# Tuning a minibinder against an EF-Tu/IF-2/RF-3 family GTPase

The target is an EF-Tu/IF-2/RF-3 family GTPase from Eubacteriales, possibly a single domain of it. The site spans strands, loops and helices, mixing hydrophobic and charged side chains.

Target sequence: MRLFDFLKKTKTDVELYYEEREKQERNASSFCNFGENETFRLTVQDAFSIFGRGTVVVGKIEYGTIKVGDILTLQRIDGTSREVSVMRIELFRKMVNTASAGENVGILLGEIGRNQVGKEDILIK

Starting design, a helical minibinder of 84 residues: MSEIDKFFEENKDEGKELFNKYVDEGKSIEEIIEELIKQFGPAESIFQDFLFIVRLLREIFGVDLSNELKDKIGDIADKVLKEQ

Predicted complex (target, then binder):
């Protein structure tokens, strides 16, 4: 059964993912906290890349508002930070130009690869 | 309950049933993801497709998905959306 063989492979890959994640959690120690004057905050719950489009981050807006064209600070769990731009905002079932606290969003970020953002990173404005 | 949670709860059992059907038919994981997106994701949002499929597969496999698989789901969702 080809799919049984695939499921065996997939479980192994996922087991390795958990092992690597536990190792990274032990090593994640620094956290950049420049958010005293924050007007927006989102903790990355998930991220994925789309070939030819860029990287989408998934999360719930904790407070504030965001709009297409905004420049955000991405604070990574390894303590580094950088600026990223909001190219597109999606809510459940629609694209929007703005989004506010309490909304679950997908945000397409410009000029950033998938290895430059991950779960638990912080986006602030 | 969020709209995302409600959509998942309303559709997860059918989604799992279809997954098993496609496994029995010998489809590849990529083919299964595509069919599931076509069935459940007539929405205008790759975000909705990604959330539904990732959550469904997490429940089926019992573990989190690799980044490679998540990127593949995103690419398939984008492909299906463009075919509309």
């Amino acid at each position: 059964m080809r799919l049984f063989d695939f499921l065996k492979k997939t479980k192994t890959d996922v087991e390795l993912y958990y092992e690597e994640r536990e190792k990274q959690e032990r090593n994640a120690s620094s956290f950049c906290n420049f958010g005293e004057n924050e007007t927006f905050r989102l903790t990355v719950q998930d991220a994925f890349s789309i070939f030819g489009r860029g990287t989408v981050v998934v999360g719930k807006i904790e407070y504030g508002t965001i709009k297409v064209g905004d420049i955000l600070t991405l604070q990574r769990i390894d303590g580094t930070s950088r600026e990223v731009s909001v190219m597109r905002i999606e809510l459940f079932r629609k694209m929007v130009n703005t989004a506010s606290a309490g909304e679950n969003v997908g945000i397409l970020l410009g000029e950033i690869g998938r290895n430059q953002v991950g779960k638990e990173d912080i986006l602030i404005k | 309950m969020s709209e995302i949670d409600k959509f998942f709860e309303e559709n997860k059992d059918e989604g799992k049933e279809l997954f098993n059907k496609y496994v029995d038919e010998g489809k590849s994981i990529e083919e299964i993801i595509e069919e599931l997106i076509k069935q459940f994701g007539p929405a205008e949002s790759i975000f909705q497709d990604f959330l539904f499929i990732v959550r469904l597969l997490r429940e089926i496999f019992g573990v989190d998905l690799s980044n490679e698989l998540k990127d593949k789901i995103g690419d398939i969702a984008d492909k299906v959306l463009k075919e509309q």

Every structure and binding outcome here is computed, not measured. Each mutant is made from and compared with the current lead, initially the starting design, and all swaps are in the binder.

## Alanine in place of Val23, tyrosine in place of Phe50

Problem: Do these swaps make the binder–target association less stable?

Solution: No, predicted association becomes more stable, and both carry forward. On helix 3, Tyr50 still lies against target Asp46 and Phe48, giving up contact with Val58 but hydrogen-bonding to Asp46. Ala23 loses a faint contact with target Leu3. Pairing a hydroxyl with a carboxylate plausibly helps, though neither swap is tested alone.

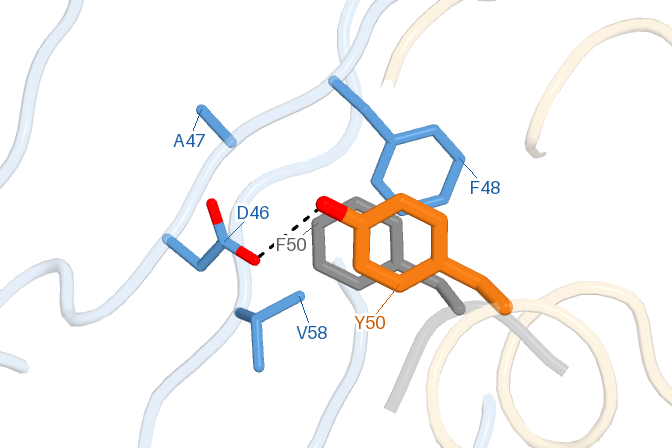
Tyrosine (orange) in place of Phe50 (gray), with target Asp46, Phe48 and Val58 (blue). Here and below, any dashes link polar atoms that lie close in one sampled model; a bond that most other predictions lack is treated as absent in the text.

## Valine in place of Asp71, glutamine in place of Asp78

Problem: Is this pair bad news for binding?

Solution: Yes, predicted binding suffers badly, and no reliable pose emerges. In the current lead, helix 4 uses Asp71 to hydrogen-bond to target Ser49 and pair with Arg114, while Asp78 pairs with target Arg53. Valine cannot supply those polar bonds, a likely cost, but the two effects are inseparable here.

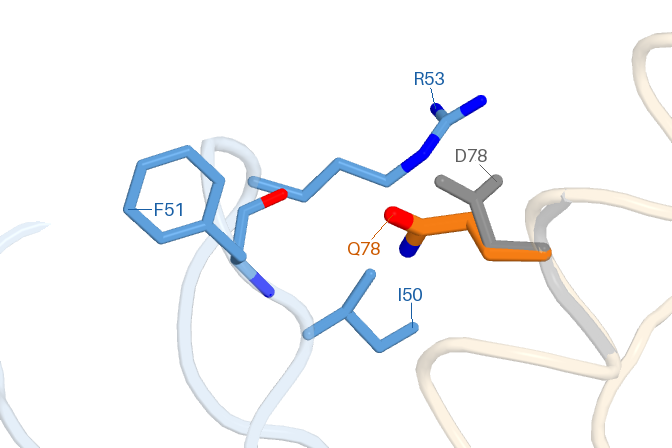
Glutamine in place of Asp78, laid onto the current lead's pose, with target Ile50 and Arg53.

## Isoleucine in place of Ser45, proline in place of Phe47, aspartate in place of Gln48, threonine in place of Asp75

Problem: Would this mutant hurt the binder's grip?

Solution: Yes, it is predicted to weaken binding greatly, leaving the pose uncertain. Binder Ser45 and the backbone of Phe47 originally hydrogen-bond to target Glu90. Isoleucine lacks a hydroxyl and proline a backbone NH, so both bonds may be lost.

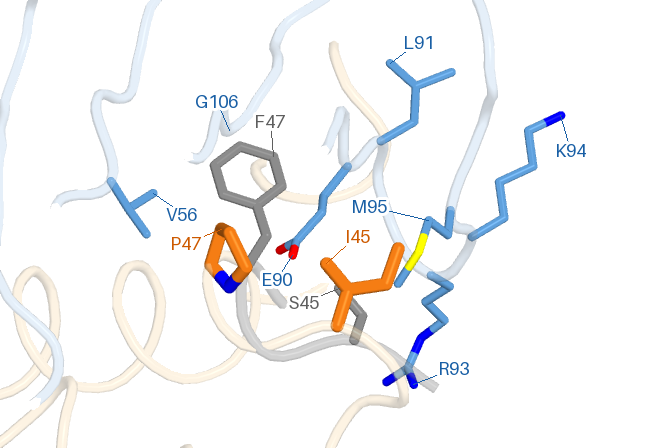
Proline in place of Phe47 and isoleucine in place of Ser45, with target Glu90 and Arg93.

## Glutamate in place of Lys27, phenylalanine in place of Ile29, alanine in place of Leu65, tryptophan in place of Asp71

Problem: Would these swaps make the binder better?

Solution: Probably not; it looks far worse in prediction, with no dependable placement. Of the four original residues, only Asp71 engages the target substantially. A bulky indole probably suits its polar niche poorly, although the other swaps may contribute.

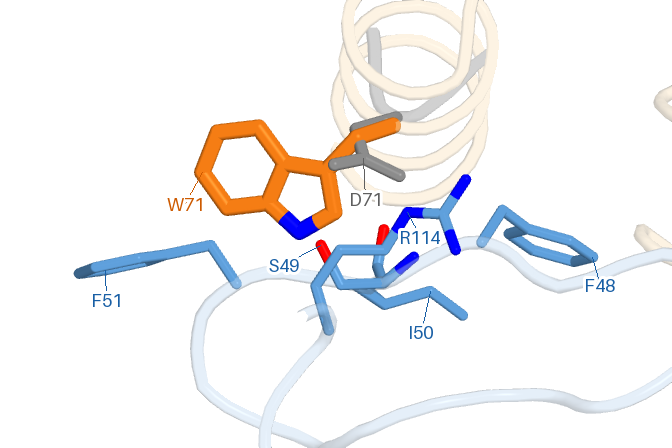
Tryptophan in place of Asp71, laid onto the current lead's pose, with target Ser49 and Arg114.

## Glycine in place of Lys70

Problem: What outcome for binding would you anticipate?

Solution: A steep predicted decline, without a trustworthy pose. Binder Lys70 rests against target Asp46 and forms a salt bridge with it. Glycine removes that side chain and may also loosen helix 4.

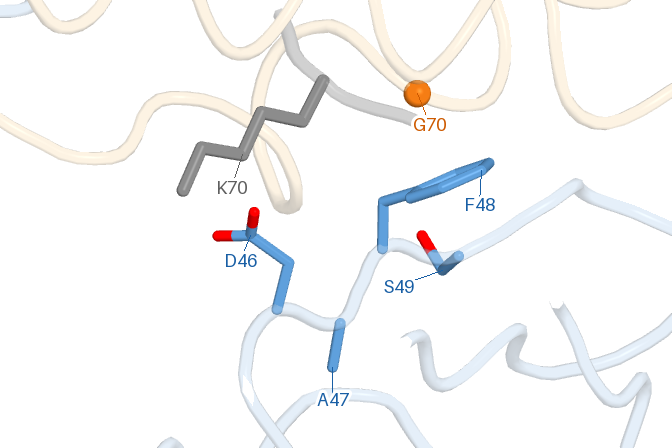
Glycine in place of Lys70, with target Asp46 and Phe48.

## Tyrosine in place of Phe47, tryptophan in place of Lys72, phenylalanine in place of Asp75, tyrosine in place of Lys82

Problem: Do these aromatics make association less stable?

Solution: Yes, modelled association becomes much less stable. Position 75 loses its hydrogen bond to the backbone of target Phe51, and Trp72 finds no steady partner. Yet Tyr47 keeps the old contacts, and Tyr82 replaces a like charge near target Arg53 with packing. The contacts do not explain so large a drop.

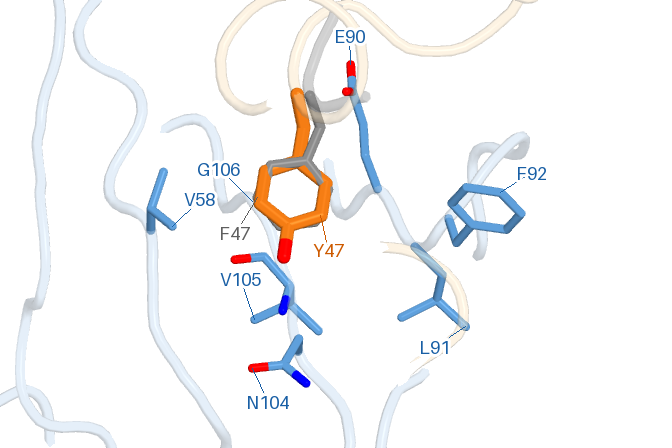
Tyrosine in place of Phe47, with target Val58, Glu90 and Asn104.

## Valine in place of Ile4, tryptophan in place of Glu44, arginine in place of Ile46, isoleucine in place of Lys70

Problem: Is this combination bad news for binding?

Solution: Yes, computed binding suffers severely, and the pose is unresolved. Ile70 cannot form the salt bridge to target Asp46, and Arg46 brings charge to a position that sat against hydrophobic target Phe48 and Ile50. Either could matter, but neither is isolated.

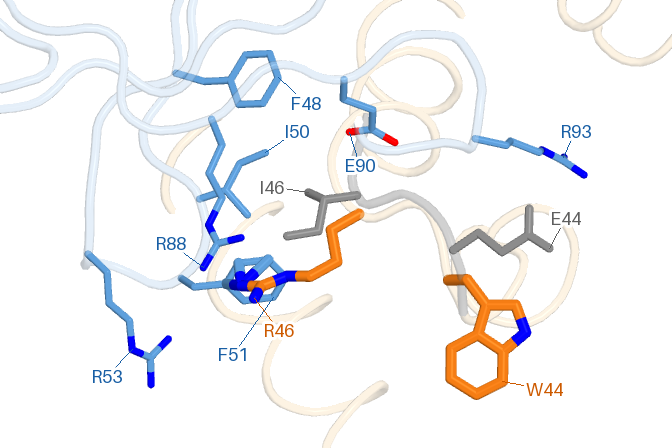
Arginine in place of Ile46 and tryptophan in place of Glu44, with target Phe48, Ile50 and Arg93.

## Valine in place of Ile46

Problem: Would this swap hurt the binder's grip?

Solution: No, binding is expected to hold steady, and the current lead stays. The shorter side chain still meets target Phe48, although contact with Ile50 and the backbone bond to Glu90 disappear. A smaller branched hydrophobe apparently suffices.

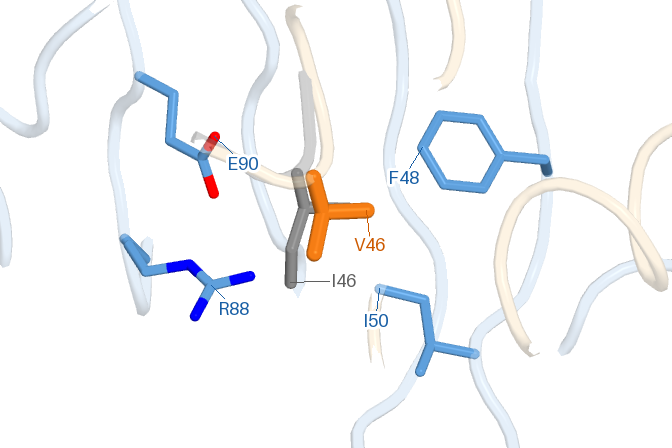
Valine in place of Ile46, with target Phe48, Ile50 and Glu90.

## Threonine in place of Ser28

Problem: Would this swap make the binder better?

Solution: Probably not; predicted binding looks unchanged, so it is not kept. This loop residue grazes target Met1 instead of Arg2, and binder Ser45 loses contact with target Arg93. Such peripheral contacts seem to count for little.

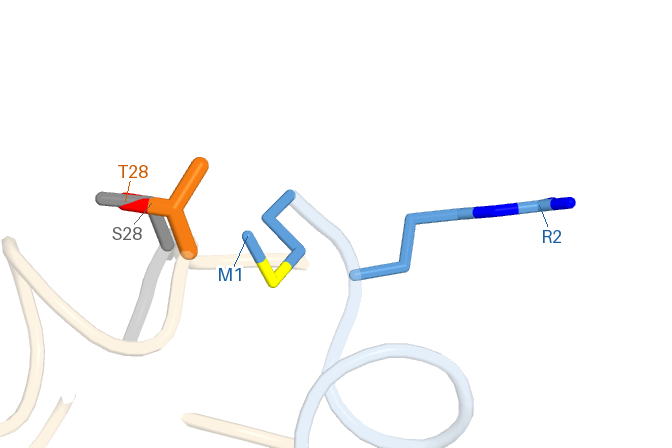
Threonine in place of Ser28, with target Met1 and Arg2.

## Aspartate in place of Glu68

Problem: What would you expect this swap to do to binding?

Solution: Essentially no predicted change, and Glu68 stays. The shorter acid on helix 4 loses both packing and a salt bridge with target Lys9, suggesting that this pairing is dispensable.

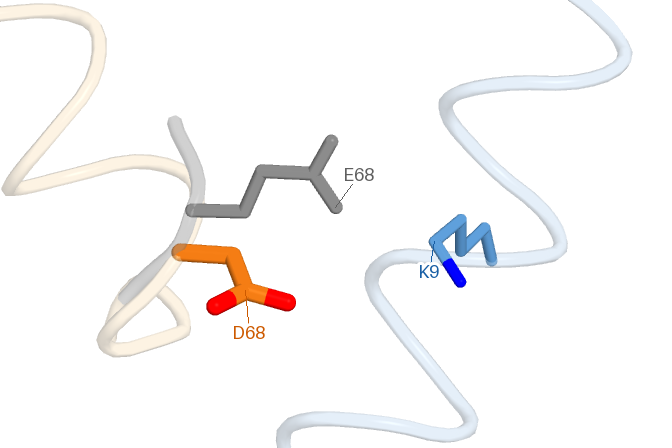
Aspartate in place of Glu68, with target Lys9.

## Glycine in place of Asp71

Problem: Does this swap make association less stable?

Solution: Yes, predicted stability falls sharply. The hydrogen bonds to target Ser49's side chain and backbone vanish, as does the salt bridge to Arg114, and binder Lys70 stops packing against target Asp46. This lone swap shows that Asp71 matters, probably through those bonds, though glycine may also weaken the helix.

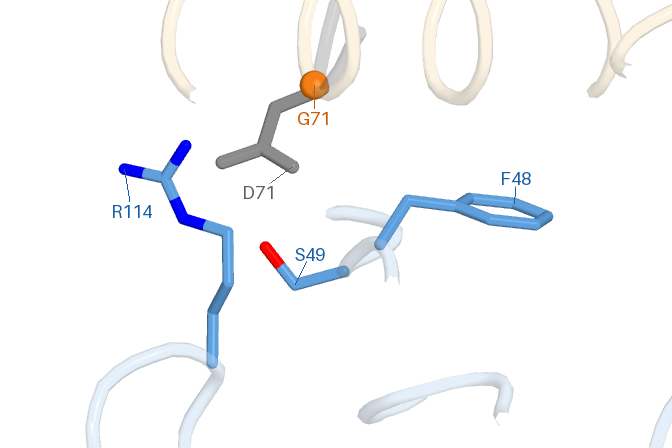
Glycine in place of Asp71, with target Ser49 and Arg114.

## Methionine in place of Ile4, glycine in place of Ser28, aspartate in place of Glu44, arginine in place of Leu51

Problem: Is this mutant bad news for binding?

Solution: Yes, modelled binding suffers heavily. Met4 still meets target Phe92, and the other positions have at most glancing contacts, so the cause is unclear. Arg51 might pay a penalty for bringing charge beside hydrophobic target Val58.

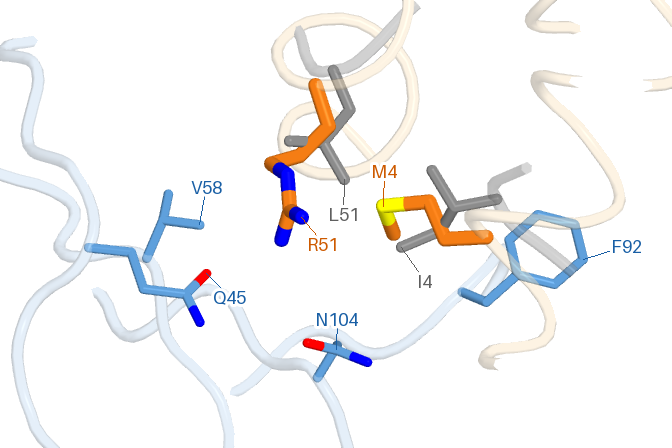
Methionine in place of Ile4 and arginine in place of Leu51, with target Val58, Phe92 and Asn104.

## Glutamine in place of Asp71, proline in place of Leu81

Problem: Would this pair hurt the binder's grip?

Solution: Yes, the predicted grip is far weaker, with no convincing pose. Glutamine is polar but lacks the charge to pair with target Arg114. Binder Leu81 only brushes target Arg88, yet proline there could distort helix 4. Either swap might be responsible.

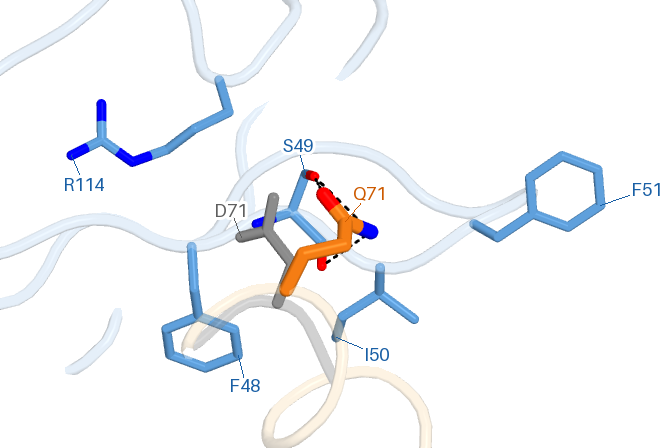
Glutamine in place of Asp71, with target Ser49 and Arg114.

## Threonine in place of Ser45 and of Phe47, aspartate in place of Gln48, glutamate in place of Lys72

Problem: Would these swaps make the binder better?

Solution: Probably, yes: predicted binding improves, and all four carry forward. Thr47 gives up most of the ring's packing but keeps the backbone bond to target Glu90 and adds a side-chain bond to it. Thr45 trades its hydrogen bond for packing against target Glu90 and Lys94, while Asp48 bonds to the backbone of target Arg93. Glu72 makes no steady contact. A polar network seems to suit this strand and loop, though no single swap can be credited.

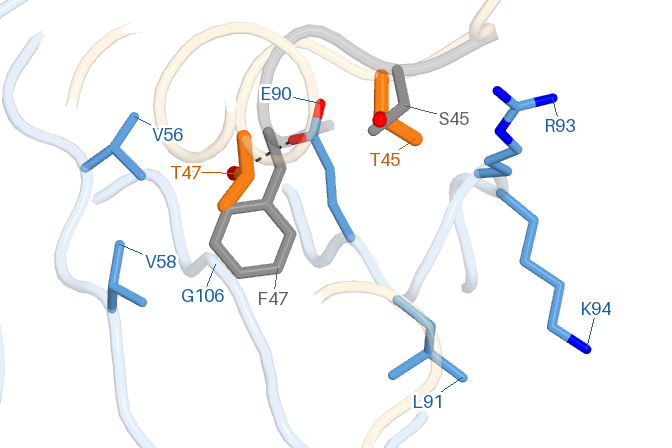
Threonine in place of both Phe47 and Ser45, with target Glu90, Arg93 and Lys94.

## Valine in place of Ile46, threonine in place of Asp75

Problem: What outcome for binding would you anticipate from this pair?

Solution: Essentially no computed change, so neither is kept. Val46 again loses target Ile50 while retaining Phe48. Thr75 preserves the hydrogen bond to the backbone of target Phe51, suggesting that position 75 need not be charged.

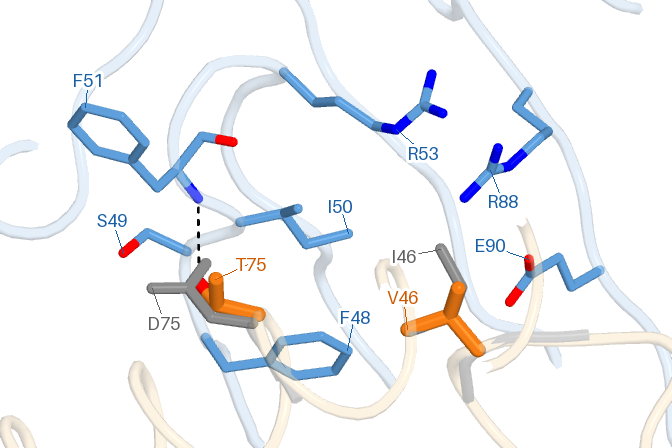
Valine in place of Ile46 and threonine in place of Asp75, with target Phe48, Ile50 and Phe51.

## Tyrosine in place of Asp78

Problem: Does this swap make association less stable?

Solution: No, predicted association becomes more stable, and this mutant becomes the current lead. Tyr78 still contacts target Ile50 and Arg53, exchanging the salt bridge to Arg53 for a hydrogen bond. Its ring may cover these side chains better than a small acid does. Elsewhere, binder Leu57 meets target Phe6, and binder Ser66 bonds to the backbone of target Lys9.

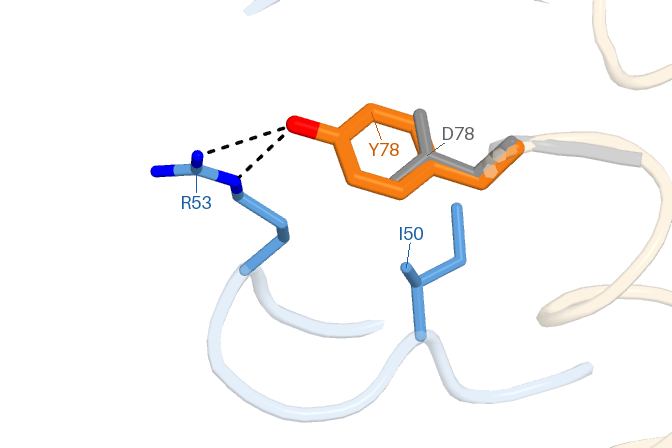
Tyrosine in place of Asp78, with target Ile50 and Arg53.

## What this target wants from a binder

The best design carries Ala23, Thr45, Thr47, Asp48, Tyr50, Glu72 and Tyr78. It is predicted to bind far better than the start, with a confidently modelled interface.

Final sequence: MSEIDKFFEENKDEGKELFNKYADEGKSIEEIIEELIKQFGPAETITDDYLFIVRLLREIFGVDLSNELKDEIGDIAYKVLKEQ

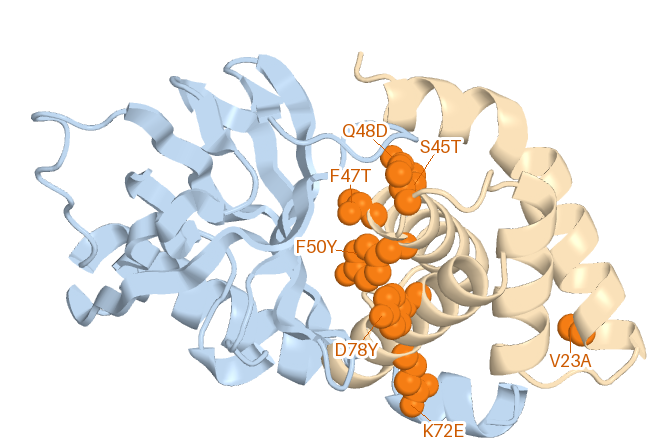
The final complex, with the target pale blue, the binder pale orange and the changed side chains as orange spheres.

On helix 4, the predictions favor lysine at 70 facing target Asp46, aspartate at 71 facing target Ser49 and Arg114, and tyrosine at 78 against target Ile50 and Arg53. Position 75 appears to suit a small hydrogen-bonding side chain.

Around helix 3, they favor a branched hydrophobe at 46 against target Phe48. On the evidence of grouped swaps, they also favor tyrosine at 50 bonding to target Asp46, and small polar residues at 45, 47 and 48 along target Glu90 to Lys94.

They argue most clearly against removing binder Lys70 or Asp71. More tentatively, avoid proline in the interface helices, arginine at 46 or 51, and adding several aromatics at once.